The target is a phage protein, and the binder is an antibody Fv made of a heavy and a light chain.

Target: MQTDMAKIRRESLRWLILLTLNNARPVGAYEGPVLSVAQSEYPDATPLEIRRELDYLADRDLVTLVKEPSGKWFADLTRYGTDVAEYTIDCEPGIARPKKYW

Starting design: VH: QVQLVQSGAEVRKPGASVTVSCKTSGYSSALSVIVWVRQAPGQGLEWMGVISLFTGNTYFAQKFKGRVTLTRDTSTSTVFMELSSLRSDDTAIYYCARIKLPLEGQPGQERFEFWGQGTLVTVSS VL: DIVMTQSPLSLPVTPGEAASISCRSSQSLLDSDGDNDLDWYLQKPGQSPQLLIYLASNRATGVPHRFSGSGSGTEFTLKISRVEAEDVGVYYCMQHYHGITFGQGTKVEIK

In silico complex, binder last:
């Protein structure tokens, strides 16, 4: 696979995570449901991939991320992440946010 | 190969409801929506509404608000359009189309879209 | 709602001649990415609509080079450099800037 395909995949997974967490508001979600959503688009998506993209989003203040002693990760949108997911603010590069078609 | 298969023709009386299904095979995608368009006999194309395959979020043309319901069944990759309180001027061919949404910041992005075969709905007394 | 106005509504053509269809929108279709949110469709007799041109000027996959689109903002044109018999049908412009609205259609037929 070429580098461009991997970039597309990472950027799409970032958006899928934001969408999933927006649907889970105001509660947030564990990584399991997030992985299930990602697998609807990328059937071979792995827990490691999701954790990498959760770290990416947390580093940019789009999500809060709790890495529990049990080994489970719990994520929720920040206010900034919510604004991105709901199109009230511009989305930074590196996230494949669709523009509205209607 | 993305392929949209719509349910068969329907006949209804005024005041009834009708549901047209649109099954998409191939891809499930957060970037895809299903757009519904109708065409009355001898008339042009008219947009009815859109549903996101991933979120189920809907947006409707003003003319059809309150009469159109769009739903999806993710397990079967099927979208349903229900039109209620039918009138004779609702007689039309109803089309679904799957459109991959363009991404922000990528001007001139290649378009992928696929159309169903159309479903004739006849409303008569 | 954005109103889309096509002209002409009927366009009889001789095979091999050029054809031109115009489409005007009631407001600018230029989006924040610099794309004009205007597409052109052909509906051949008895068929579903098929995409010809997207974002004002880009040919869809498989569309012959005799089809070209131009324009920006509120004024758009579809041109067919040499009309062939298979080009018969109704041509629609469609905006997707805010809501979705089709033009009235232009019926192209061989005279």
């Amino acid at each position: 696979m070429q580098t461009d395909m991997a970039k597309i995949r990472r950027e799409s997974l970032r958006w899928l995570i934001l969408l999933t967490l927006n649907n889970a508001r105001p509660v947030g979600a564990y990584e399991g449901p997030v992985l299930s959503v990602a697998q609807s688009e990328y059937p071979d998506a792995t827990p490691l991939e999701i954790r990498r993209e959760l770290d990416y989003l947390a580093d940019r203040d789009l999500v809060t991320l709790v890495k529990e002693p049990s080994g489970k990760w719990f994520a929720d949108l920040t206010r900034y992440g919510t604004d991105v997911a709901e199109y009230t603010i511009d989305c930074e590069p590196g996230i494949a946010r669709p523009k509205k078609y209607w | 190969q993305v392929q949209l298969v719509q349910s068969g023709a329907e006949v209804r009386k005024p005041g009834a409801s009708v549901t047209v299904s649109c099954k998409t095979s191939g891809y499930s995608s957060a970037l895809s929506v299903i757009v519904w368009v109708r065409q009355a006999p001898g008339q042009g194309l008219e947009w009815m509404g859109v549903i996101s395959l991933f979120t189920g979020n809907t947006y409707f043309a003003q003319k059809f608000k309150g009469r159109v319901t769009l739903t999806r069944d993710t397990s079967t990759s099927t979208v349903f359009m229900e039109l209620s309180s039918l009138r004779s001027d609702d007689t039309a061919i109803y089309y679904c189309a799957r459109i991959k949404l363009p991404l922000e910041g990528q001007p001139g992005q290649e378009r992928f879209e696929f159309w169903g075969q159309g479903t004739l709905v006849t409303v008569s007394s | 709602d954005i109103v889309m106005t096509q002209s002409p509504l009927s366009l009889p053509v001789t095979p091999g001649e050029a054809a031109s269809i115009s489409c005007r929108s009631s407001q600018s279709l230029l989006d924040s990415d610099g794309d004009n949110d205007l597409d052109w469709y052909l509906q051949k007799p008895g068929q579903s609509p098929q995409l010809l041109i997207y974002l004002a000027s880009n040919r869809a996959t498989g569309v012959p080079h005799r089809f070209s689109g131009s324009g920006s903002g509120t004024e758009f044109t579809l041109k067919i450099s040499r009309v062939e018999a298979e080009d018969v049908g109704v041509y629609y412009c469609m905006q997707h800037y805010h809501g979705i609205t089709f033009g009235q259609g232009t019926k192209v037929e061989i005279k």

The site combines a helical surface, including L19, V37 and E41, with the target's C-terminal tail, from A96 to W102. In the starting design, the first and second heavy-chain binding loops face the helices, while the third runs along the tail. Light-chain aspartates meet target K99, and both chains surround target Y101 and W102. Residues are numbered sequentially along each chain, without an antibody numbering scheme. Nothing here is measured: the structures and all effects on binding come from a model.

The first step pairs heavy-chain E104D with light-chain D31E, and predicted affinity decreases. The shorter D104 keeps the backbone hydrogen bond and salt bridge to target R97, but the longer E31 loses its salt bridge to target K99. Conserving charge evidently does not guarantee the same geometry, although neither change can be blamed alone. The starting design remains the current lead.

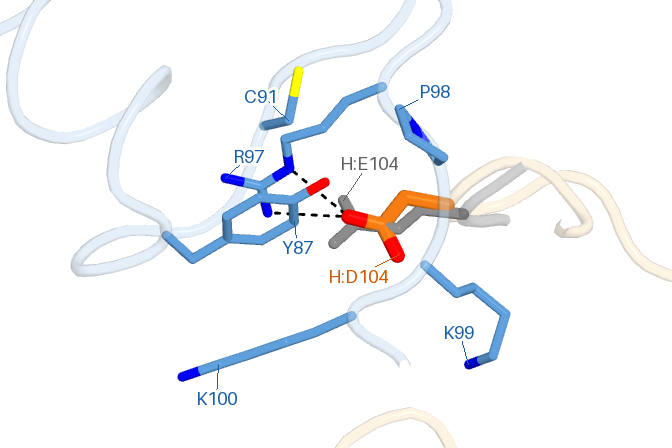
Heavy-chain E104D near target R97, P98 and K99, with the old side chain gray, the new one orange and the target's residues blue. Throughout, dashed lines are the polar contacts of just the one model drawn; some don't hold up in repeat predictions, and the text doesn't count them.

Heavy-chain Y59F leaves predicted affinity essentially unchanged. Either ring rests against target W102 in the second loop's contact with the tail, suggesting that the hydroxyl contributes little. The tyrosine stays.

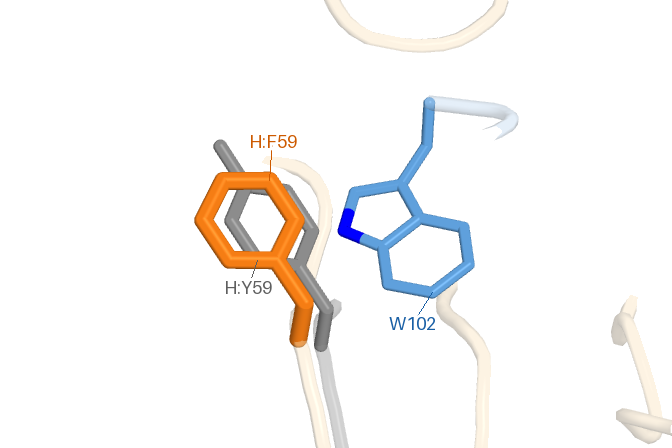
Heavy-chain Y59F beside target W102.

Heavy-chain L103F, in the third loop, is favored by the calculation. Like leucine, phenylalanine lies against target A96 and P98, and its flat ring may cover this small nonpolar patch more fully. The surroundings also shift: heavy-chain K100 gains a salt bridge to target E41, while heavy-chain L31 leaves target P98 and light-chain I100 leaves target W102. The benefit may therefore be partly indirect. This design becomes the current lead.

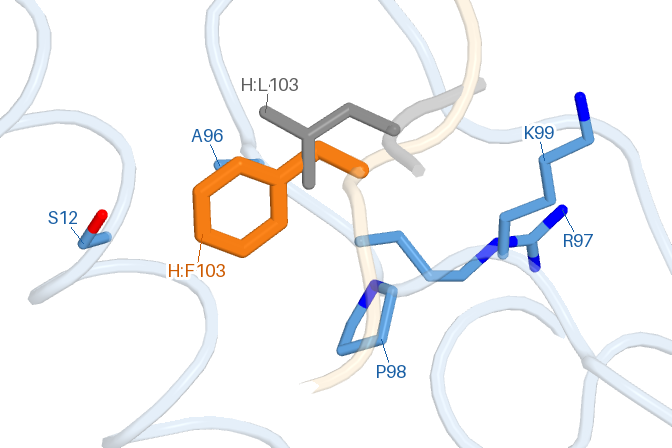
Heavy-chain L103F with target S12, A96 and P98.

With heavy-chain V33N and R111V together, predicted affinity decreases sharply. N33 still touches target W102, but sets a polar amide where a nonpolar group met the indole. V111 gives up both the hydrogen bond and the close contact that arginine made with target Y101. New contacts elsewhere, including a hydrogen bond from heavy-chain Q106 to target E11, do not compensate. Either change could account for the loss, and both are dropped.

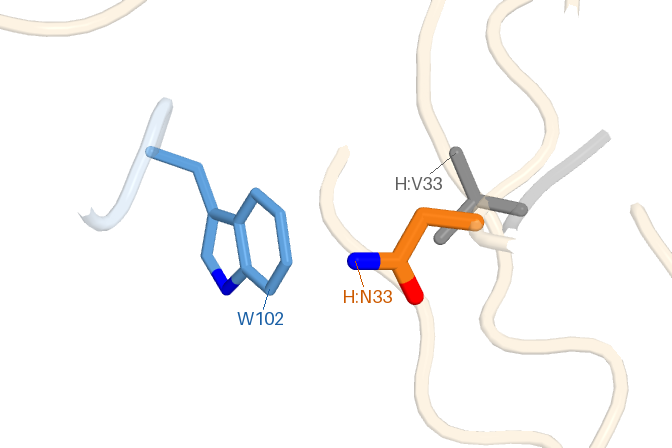
Heavy-chain V33N next to target W102.

The calculation disfavors heavy-chain A30S. This first-loop alanine only brushes target L16, L19, V37, S40 and E41, and serine grazes just L16 and E41. A hydroxyl may be poorly suited to this partly nonpolar surface, though such faint contacts explain little. Alanine is retained.

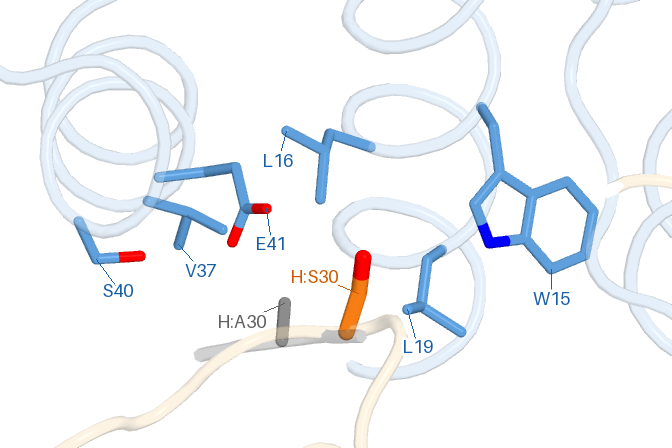
Heavy-chain A30S among target L16, L19, V37, S40 and E41.

Combining heavy-chain F103Y with light-chain D33F decreases predicted affinity. Y103 keeps the contacts with target A96 and P98 and adds a hydrogen bond to target S12. F33, however, forfeits a salt bridge to target K99, and heavy-chain L31 slips away from target E41. The new hydrogen bond does not make the pair worthwhile, but the separate effects are unknown. Neither change is kept.

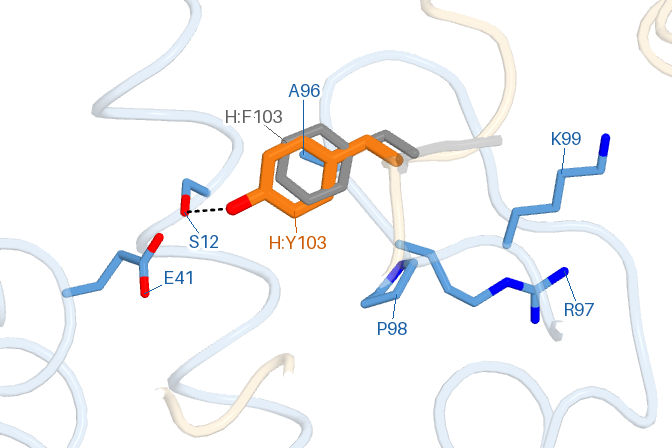
Heavy-chain F103Y with target S12, A96 and P98.

Next come heavy-chain F54Y and Q106Y, and predicted affinity increases. Y54 preserves the ring's contacts with target L19, N23 and V37, though in this model not with T20. At position 106, glutamine had no stable partner, whereas tyrosine reaches target I8, E11 and A96 and forms a hydrogen bond with E11. Heavy-chain F103 also gains contact with target S12. Extending the interface along this helix is a plausible source of the gain, although the changes arrive together. Both pass into the current lead.

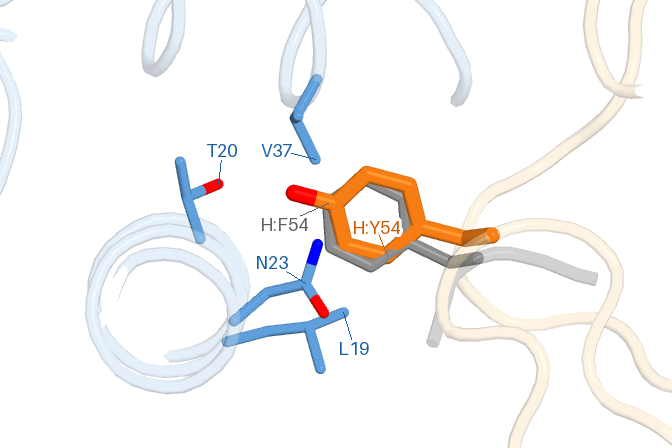
Heavy-chain F54Y against target L19, T20, N23 and V37.

Heavy-chain Y106V with light-chain D33W produces no clear shift in predicted affinity. Valine loses the tyrosine's contacts, and tryptophan only grazes target K99, to which the aspartate had formed a salt bridge. Light-chain D37 now pairs with that lysine, which may offset part of the loss. The contacts do not fully explain the neutral result, but it shows that neither Y106 nor D33 is indispensable in every setting. The current lead stands.

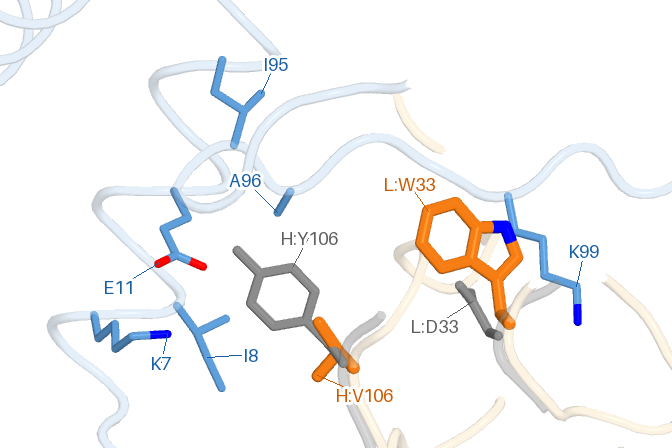
Heavy-chain Y106V and light-chain D33W, with target I8, E11, A96 and K99.

Heavy-chain E104V is strongly disfavored by the calculation. Glutamate holds target R97 through a salt bridge, side-chain packing and a backbone hydrogen bond, and valine retains only the contact with target K99. Because even the backbone bond disappears, the change probably disturbs the loop's alignment with the tail as well as removing a complementary charge. Glutamate stays.

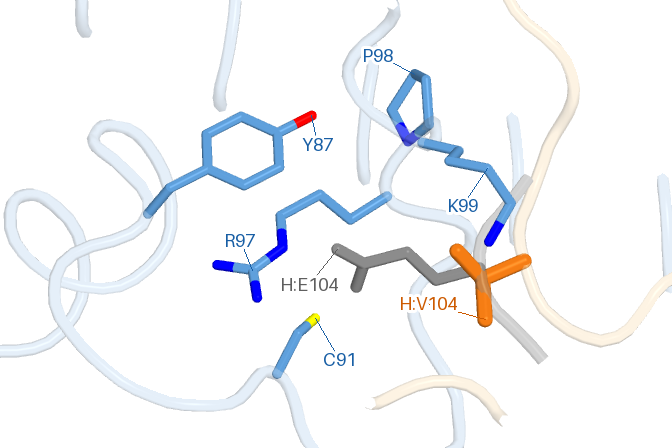
Heavy-chain E104V near target R97, P98 and K99.

Predicted affinity holds about level when heavy-chain Y59F is combined with the reversal F103L. F59 still meets target W102, and L103 keeps target A96 and P98 while losing S12. Phenylalanine's earlier advantage is not apparent here, so it may depend on the surrounding residues. The current lead keeps Y59 and F103.

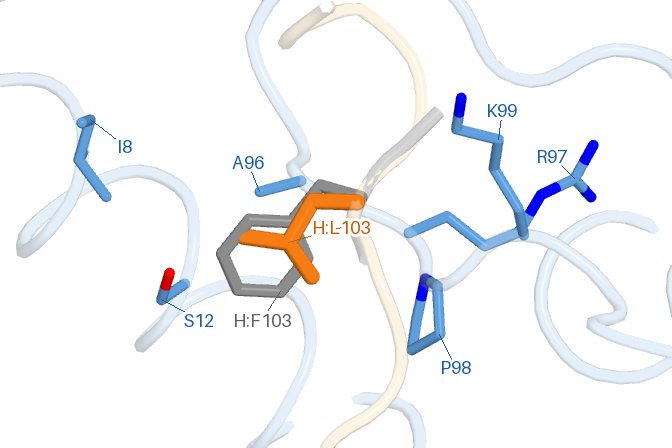
Heavy-chain F103L with target S12, A96 and P98.

The calculation is likewise indifferent to heavy-chain S29A with A30V. The hydrogen bond from S29 to target E41 goes, as does the one that the backbone of A30 now makes to target S40, while V30 gains contact with target V37. Nonpolar packing may be making up for the polar losses. The pair is not carried forward.

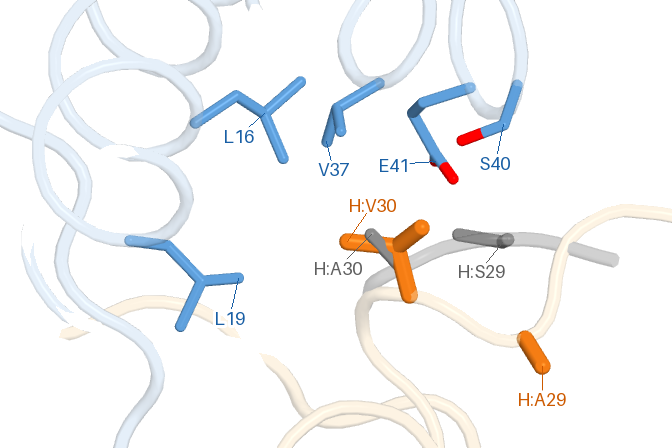
Heavy-chain A30V and S29A beside target V37, S40 and E41.

Heavy-chain Y106G brings a large decrease in predicted affinity. The contacts with target I8, E11 and A96 vanish, and heavy-chain F103 loses target S12. Yet valine also lacked these contacts and was tolerated alongside light-chain D33W. Glycine may carry an additional cost by making the loop more flexible, or the accompanying change may have masked a cost of valine. Tyrosine is retained.

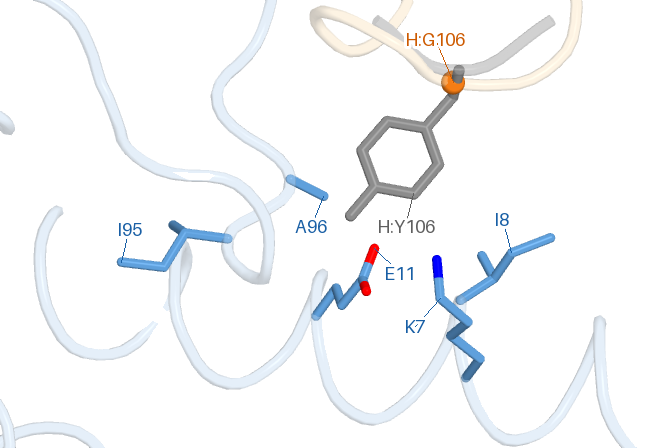
Heavy-chain Y106G with target I8, E11 and A96.

Heavy-chain E104D, this time alone, is disfavored by the calculation. Aspartate preserves the backbone hydrogen bond to target R97 but loses the salt bridge and the packing against R97 and K99. It kept those contacts in the first step, so its reach seems marginal. Together with the valine result, this suggests that the position needs both the charge and the length of glutamate, which remains in place.

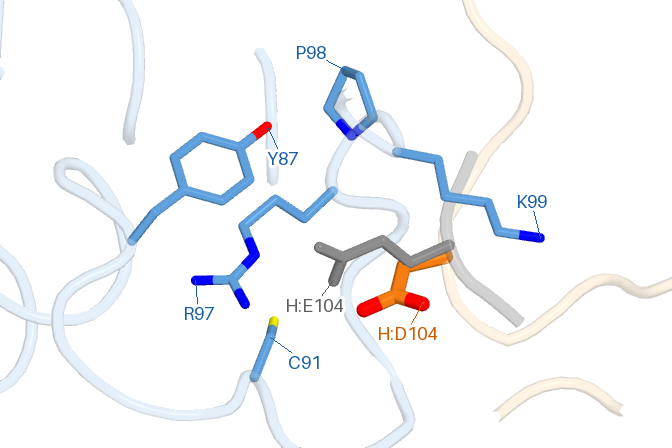
Heavy-chain E104D near target R97, P98 and K99.

When heavy-chain Y59W and K100L are made together, predicted affinity decreases. The larger ring still lies against target W102, but leucine cannot replace the salt bridge to target E41. Nearby, heavy-chain Y54 trades contact with target N23 for a hydrogen bond to T20, heavy-chain T55 touches target L19, and heavy-chain F103 leaves target S12. The lost charge pair is a reasonable suspect, though a cost from the bulkier ring cannot be excluded. Both changes are set aside.

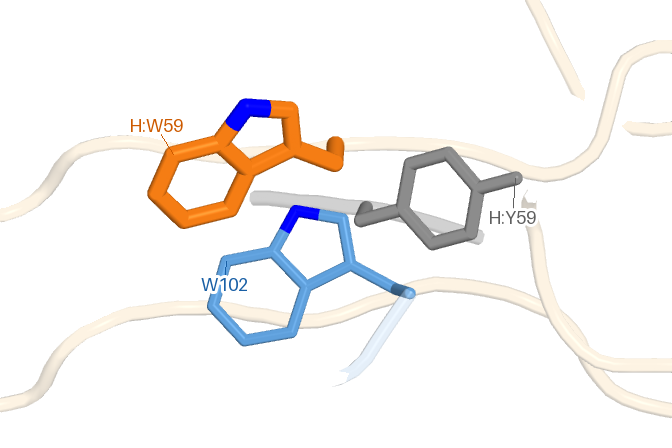
Heavy-chain Y59W beside target W102.

The calculation favors heavy-chain S52E with P102L. In the second loop, E52 just reaches target W102, where serine had no stable contact. In the third, L102 keeps the backbone hydrogen bond to target K99 but loses proline's packing against K99 and Y101. Meanwhile, light-chain G99 gains a backbone hydrogen bond to target Y101. The new side chains explain little directly, so the gain may come from a small adjustment in how the tail is seated. The pair joins the current lead.

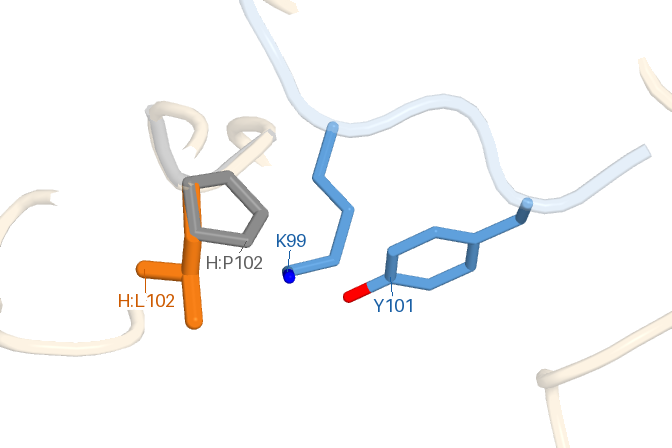
Heavy-chain P102L with target K99 and Y101.

Heavy-chain L102M makes no appreciable difference to predicted affinity. The backbone bond to target K99 persists, consistent with a position that binds mainly through its main chain. Heavy-chain Y106 loses target I8 and light-chain G99 loses its bond to target Y101, which cautions against crediting that bond alone for the previous gain. Leucine stays.

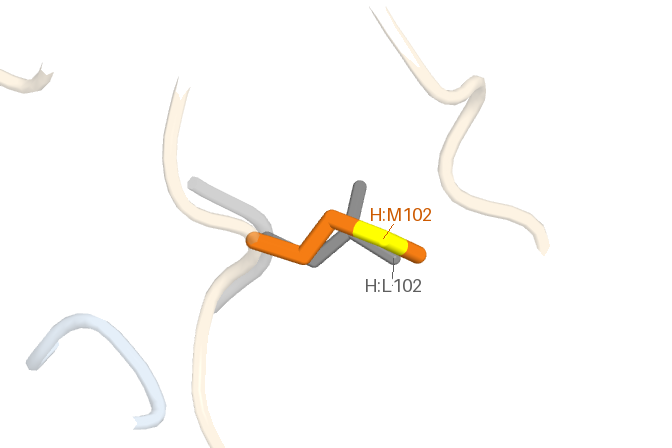
Heavy-chain L102M, with no target residue close enough to be drawn.

For heavy-chain Y106L with light-chain H96T, predicted affinity decreases. Leucine only skims target I8, E11 and A96 and cannot supply tyrosine's hydrogen bond. In the third light-chain loop, threonine still touches target Y101 but offers a smaller surface than the histidine ring. Either could contribute, and neither is adopted.

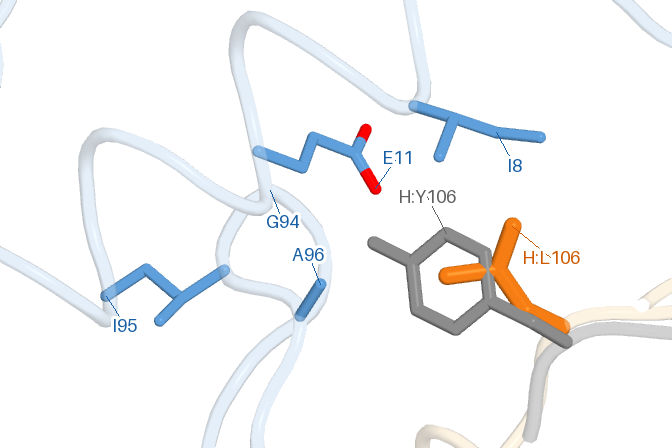
Heavy-chain Y106L with target I8, E11 and A96.

The best design overall carries heavy-chain S52E, F54Y, P102L, L103F and Q106Y, with the light chain unchanged. The calculation favors it strongly over the starting design and models its interface with confidence.

Final design: VH: QVQLVQSGAEVRKPGASVTVSCKTSGYSSALSVIVWVRQAPGQGLEWMGVIELYTGNTYFAQKFKGRVTLTRDTSTSTVFMELSSLRSDDTAIYYCARIKLLFEGYPGQERFEFWGQGTLVTVSS VL: DIVMTQSPLSLPVTPGEAASISCRSSQSLLDSDGDNDLDWYLQKPGQSPQLLIYLASNRATGVPHRFSGSGSGTEFTLKISRVEAEDVGVYYCMQHYHGITFGQGTKVEIK

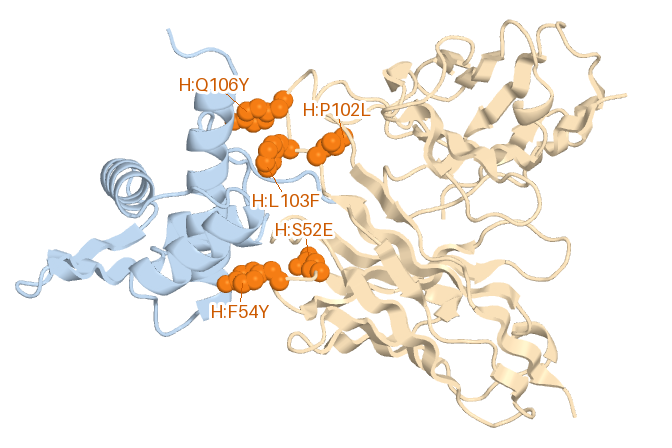
The whole final complex, with the target pale blue, the binder pale orange and the side chains that differ from the start as orange spheres.

The predictions favor a binder whose third heavy-chain loop pairs backbone to backbone with the target's tail and complements its charge. The clearest preference is for glutamate at heavy-chain 104, facing target R97. Tyrosine at heavy-chain 106 suits target I8, E11 and A96, and a large nonpolar side chain at heavy-chain 103 covers A96 and P98, with phenylalanine ahead of leucine in only one setting. Heavy-chain 102 accepts leucine or methionine.

Around this core, the favored design keeps light-chain aspartates near target K99, heavy-chain K100 opposite target E41, and heavy-chain R111 and light-chain H96 at target Y101, although these were altered only in pairs. Target W102 is met by nonpolar or aromatic groups, with tyrosine or phenylalanine serving equally at heavy-chain 59, and an aromatic ring at heavy-chain 54 covers target L19 and V37. The calculations argue against shortening or neutralizing heavy-chain E104, placing glycine at heavy-chain 106 or serine at heavy-chain 30, and replacing heavy-chain V33 and R111 together with asparagine and valine.